The target is a TIGR03066 family protein from Gemmataceae.

Target sequence: MSRLFSLSLLILSLSTAITLAQEKLDPKKLLGKWEPVDSKLTNLTLEFADKGKWTLTVEIMGKTEKAEGTYKLDGNKLEVTIAFAGQEQKEVLTVKKLTDTEFVTTDSKGKDEAFRRKK

Starting nanobody, numbered sequentially along the chain: QVQLQESGGGLVQAGGSLRLSCAASGSFTMVNFMTWYRQAPGKQREWVATMLRSGSTDYASSVEGRFTLSRDNAKNTVYLQMNSLKPEDTAVYYCNLYRMFSSYWGQGTQVTVSS

All structures and binding effects described here are computed, and none has been measured.

The first step combines Arg53Gln in CDR2 with Arg99Thr and Ser103Thr in CDR3. Arg53 rests on the target's Ile82 and Phe84 and hydrogen-bonds to its Ala83 backbone, Arg99 forms a salt bridge with target Glu91, and the Ser103 backbone bonds to target Lys111. The variant ranks worse, so the starting design remains the current lead. No reliable binding pose emerges. Losing the arginine contacts may matter, but the three changes cannot be separated.

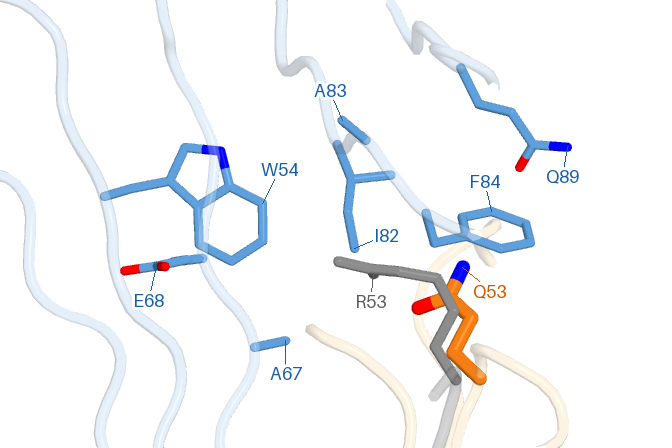
Arg53Gln near the target's Ile82, Ala83 and Phe84, with the old side chain in gray, the new one in orange and target residues in blue. Only one of the repeated predictions is pictured each time, with dashes for its possible hydrogen bonds; the discussion ignores those that don't recur across predictions.

Next comes Phe101Lys. This CDR3 phenylalanine sits among the target's Leu46, Phe48, Trp54, Val80, Leu93 and Phe115. The change is predicted to be strongly deleterious, and the complex can no longer be modelled with confidence. Burying a charge in such an oily pocket is probably too costly.

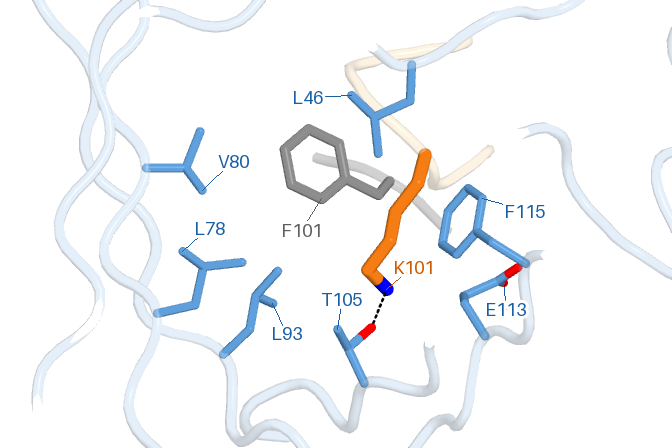
Phe101Lys with the target's Leu46, Val80, Leu93 and Phe115.

Step three pairs Phe101Ile, in that same pocket, with Met30Leu and Asn32Leu in CDR1. Met30 touches the target's Val80, Ile82 and Gln89, and Asn32 its Leu56 and Ala67. This design ranks better and becomes the current lead. The pose shifts, with Ile101 against target Leu46, Trp54, Val80 and Leu93. Leu30 reaches target Phe84, while Leu32 spreads across target Leu56, Val58, Glu65 and Lys66. Nonpolar side chains plausibly suit this largely hydrophobic face, though no single change can take the credit.

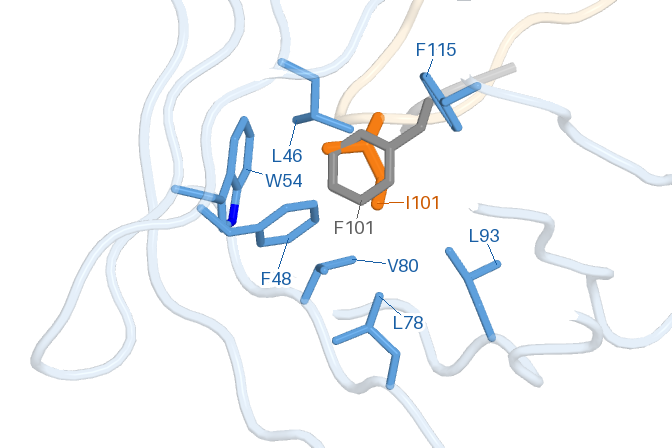
Phe101Ile among the target's Leu46, Trp54, Val80 and Leu93.

Leu52Tyr alters a CDR2 residue lying on the target's Val58, Ile60 and Glu65. It ranks worse. The tyrosine keeps the latter two contacts but misses Val58, as does the binder's Leu32 now, suggesting that the ring disturbs the local fit.

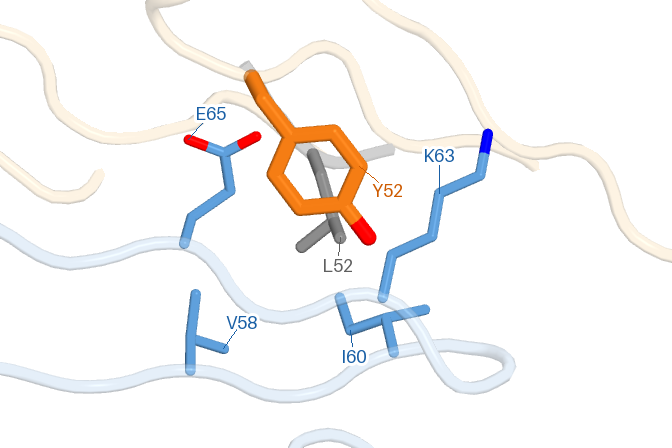
Leu52Tyr beside the target's Val58, Ile60 and Glu65.

Met100Gly removes a CDR3 side chain that runs along the target's Val80 to Ile82 and Gln89 to Glu91. The prediction is strongly beneficial, making this the current lead. Glycine only grazes target Trp54, Leu56 and Ile82, but CDR1 gains: Leu30 adds target Ala83 and Gln87, and Leu32 adds target Ala67. Despite its many contacts, the methionine may have kept the neighboring loop from settling.

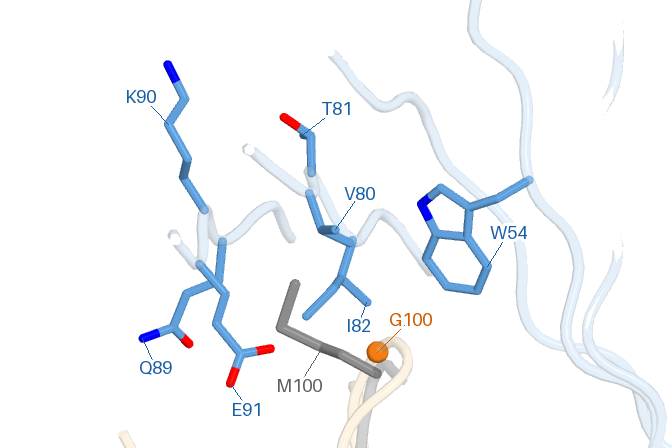
Met100Gly with the target's Trp54, Val80, Ile82, Gln89 and Glu91.

Step six makes Ser54Arg, Ser56Gly and Gly100Phe. In CDR2, Ser54 hydrogen-bonds to the target's Glu65 and Ser56 touches its Lys63, while Gly100 has only those glancing contacts. The result ranks far worse. Phe100 packs against target Trp54, Val80 and Leu93, but the pose moves, both CDR2 positions lose steady contact, and Leu30 leaves target Ala83. Either loop's changes could be responsible.

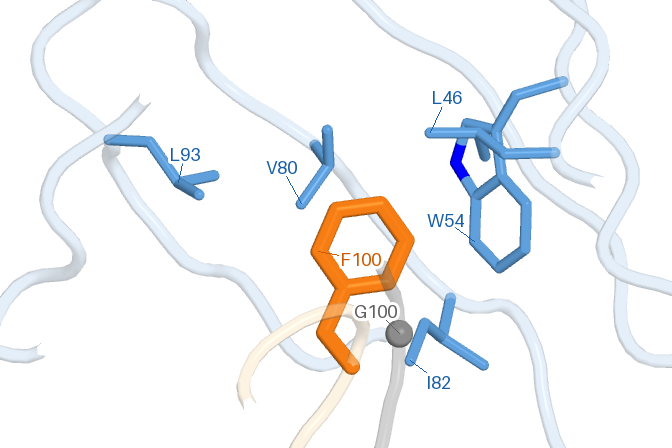
Gly100Phe near the target's Trp54, Val80 and Leu93.

With Tyr98Ile, the residue replaced is a CDR3 aromatic lying on the target's Leu44 and Leu56. The change is predicted to be deleterious. Isoleucine scarcely reaches either leucine, and the binder's Arg53 loses a salt bridge to target Glu65. Hydrophobicity alone seems insufficient without the ring's reach.

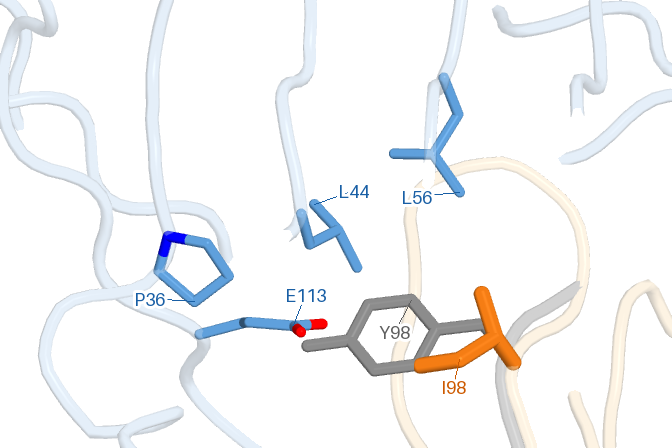
Tyr98Ile beside the target's Leu44 and Leu56.

Step eight makes Gly100Leu alone, where glycine brushes the target's Trp54, Leu56 and Ile82. It ranks far worse. Leucine finds target Ile82 and Glu91, but the binder's Leu30 loses target Ala83 and Gln87, the very contacts it gained when the methionine went. This supports the idea that bulk at position 100 interferes with CDR1 packing.

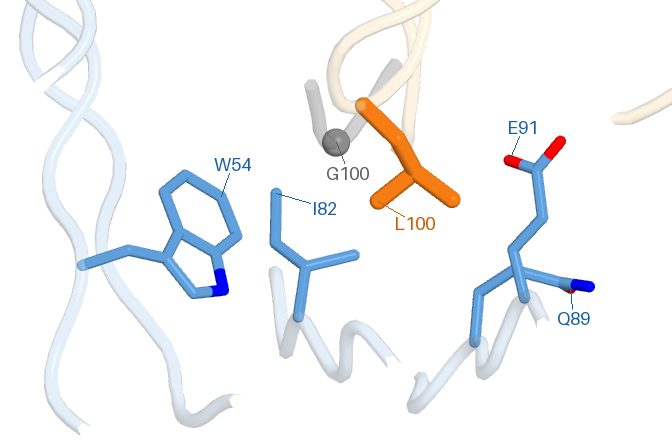
Gly100Leu with the target's Trp54, Ile82 and Glu91.

Leu52Trp revisits the leucine on the target's Val58, Ile60 and Glu65. The variant falls below the current lead in the ranking. Tryptophan keeps all three partners and adds target Lys63, yet the binder's Phe33 comes off target Leu44 and its Thr50 off target Ile60. As with tyrosine, a large ring appears to cost its neighbors their packing.

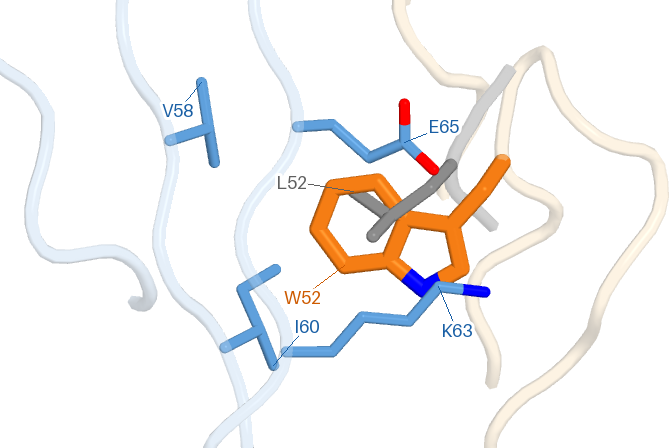
Leu52Trp among the target's Val58, Ile60, Lys63 and Glu65.

Ser27Gln, Phe33Glu and Arg53Gly arrive together. In CDR1, Ser27 hydrogen-bonds to the target's Gln87 and Phe33 covers its Leu44 and Val58. Arg53 engages target Glu65, Lys66 and Phe84. The combination is predicted to be strongly deleterious. Gln27 just skims target Gln89, Glu33 turns to target Thr42, and Gly53 makes only a backbone bond to target Glu65. Giving up both hydrophobic packing and a salt bridge is a likely explanation.

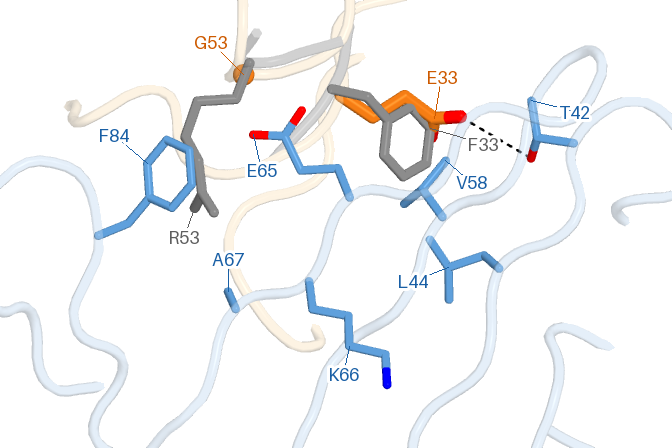
Phe33Glu and Arg53Gly with the target's Thr42, Leu44, Val58, Glu65 and Phe84.

Step eleven combines Phe33Trp, again over the target's Leu44 and Val58, with Asp58Ser and Tyr104Thr. Asp58 in CDR2 touches target Ile60 and Met61, and Tyr104 in CDR3 hydrogen-bonds to target Glu91. This ranks far worse. Trp33 adds target Leu56, but the binder's Leu32 loses that same partner. Ser58 keeps only Met61, and Thr104 holds no lasting contact. Crowding in CDR1 and the missing tyrosine may both contribute.

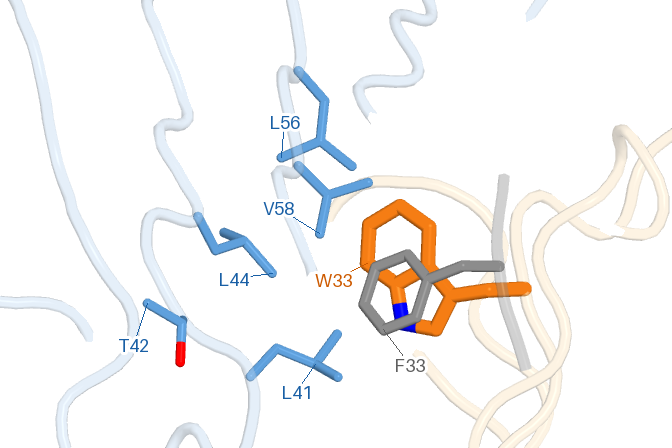
Phe33Trp near the target's Leu44, Leu56 and Val58.

Tyr104Arg replaces only the tyrosine bonded to the target's Glu91. The predicted effect is strongly deleterious. Arginine forms salt bridges with target Glu91 and Asp107, so the contacts do not explain the drop.

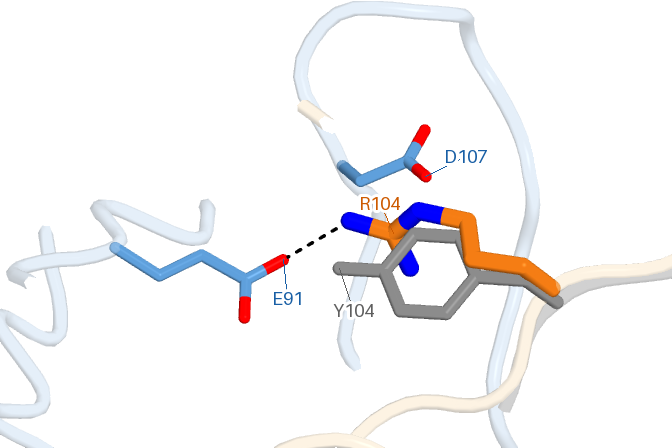
Tyr104Arg with the target's Glu91 and Asp107.

Ser102Arg changes another CDR3 residue that hydrogen-bonds to the target's Glu91. It ranks better and takes over as the current lead. The arginine packs on target Leu93, forms salt bridges with Asp107 and Glu113, and hydrogen-bonds to Thr105 and the Lys111 backbone. The binder's Arg99 now pairs with target Glu91. Positive charge probably pays off here because the side chain also finds packing and well-placed hydrogen-bond partners.

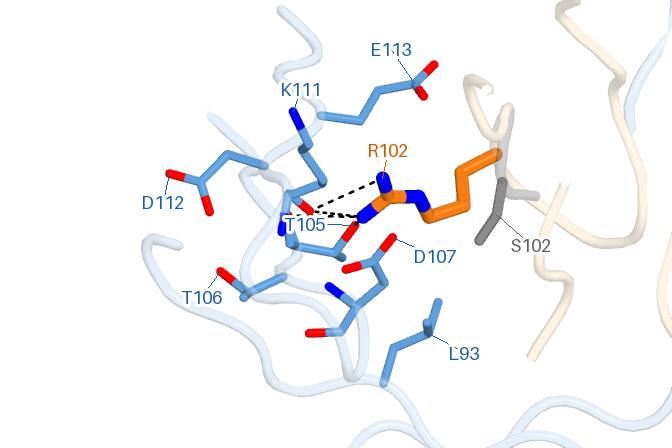
Ser102Arg among the target's Leu93, Thr105, Asp107, Lys111 and Glu113.

Step fourteen brings Met34Val, Asp58Ala and Ser103Gly. Met34 in CDR1 has no steady target contact, Asp58 now touches only the target's Met61, and Ser103 hydrogen-bonds to its Glu113. Together they are predicted to be beneficial, and all three pass into the current lead. Val34 stays off the target, and Gly103 keeps the backbone bond. Ala58 and the framework's Trp47 both pack on target Ile60 and Met61. Removing a charge beside that nonpolar pair may help, although its share is unknown.

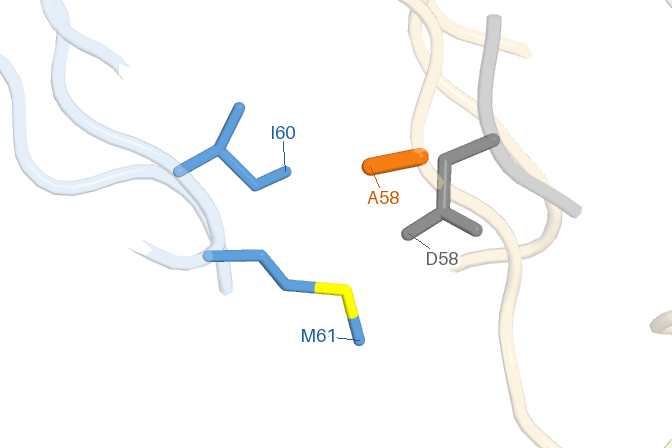
Asp58Ala beside the target's Ile60 and Met61.

Next are Ser27Glu, Leu30Pro and Tyr104Val. Ser27 bonds to the target's Gln87, Leu30 nestles among its Ile82, Ala83, Phe84, Gln87 and Gln89, and Tyr104 now lightly touches its Glu91, Leu93 and Asp107. The variant ranks far worse. Pro30 retains only Phe84, Glu27 barely meets Gln89, and Val104 has no steady partner. The loss of CDR1's grip is a plausible cause, though position 104 has also proved sensitive on its own.

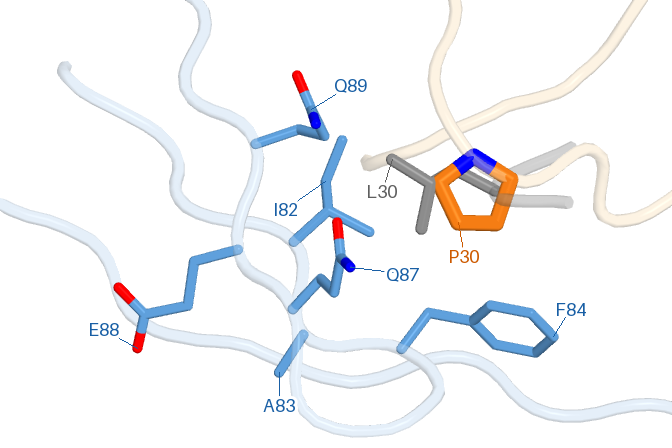
Leu30Pro with the target's Ile82, Ala83, Phe84, Gln87 and Gln89.

Step sixteen makes Thr29Asn, Phe33Ile and Tyr98Val. Thr29 in CDR1 rests on the target's Gln87, and Phe33 on its Thr42, Leu44 and Val58. Tyr98 covers target Leu44 and Leu56 and bonds to Glu113. This set ranks worse. Asn29 makes only faint contacts, Ile33 keeps just Val58, and Val98 just Leu44. The smaller side chains probably cannot span the surface that the two rings covered.

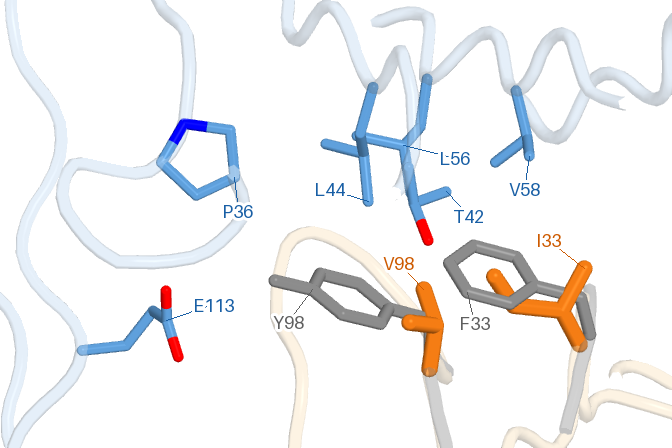
Tyr98Val and Phe33Ile with the target's Thr42, Leu44, Leu56, Val58 and Glu113.

The best design is therefore the one from step fourteen, carrying Met30Leu, Asn32Leu, Met34Val, Asp58Ala, Met100Gly, Phe101Ile, Ser102Arg and Ser103Gly. It ranks far better than the start, and its interface is predicted with confidence.

Final sequence: QVQLQESGGGLVQAGGSLRLSCAASGSFTLVLFVTWYRQAPGKQREWVATMLRSGSTAYASSVEGRFTLSRDNAKNTVYLQMNSLKPEDTAVYYCNLYRGIRGYWGQGTQVTVSS

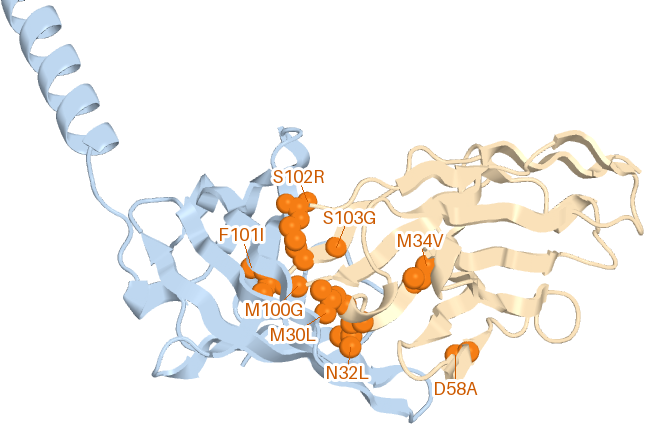
The final complex, with the target in pale blue, the binder in pale orange and side chains that differ from the start as orange spheres.

For this target, the predictions favor nonpolar coverage of its strands. Binder position 101 needs a hydrophobic side chain for the pocket around target Leu46, Trp54, Val80 and Leu93. Leucines at 30 and 32 suit the patches around target Phe84 and Leu56, while Phe33 and Tyr98 span target Leu44 and its neighbors. Ala58 fits beside target Ile60 and Met61. Of these, the preferences at 30, 32, 33 and 58 rest on combined changes and are less certain. The clearest gains come from glycine at 100, which appears to leave room for CDR1, and arginine at 102, which reaches target Asp107 and Glu113.

The predictions argue against lysine at 101, bulk at 100, large rings in place of Leu52, shorter side chains at 98 and arginine in place of Tyr104. Extra contacts at one position are best judged by what they cost the rest of the interface.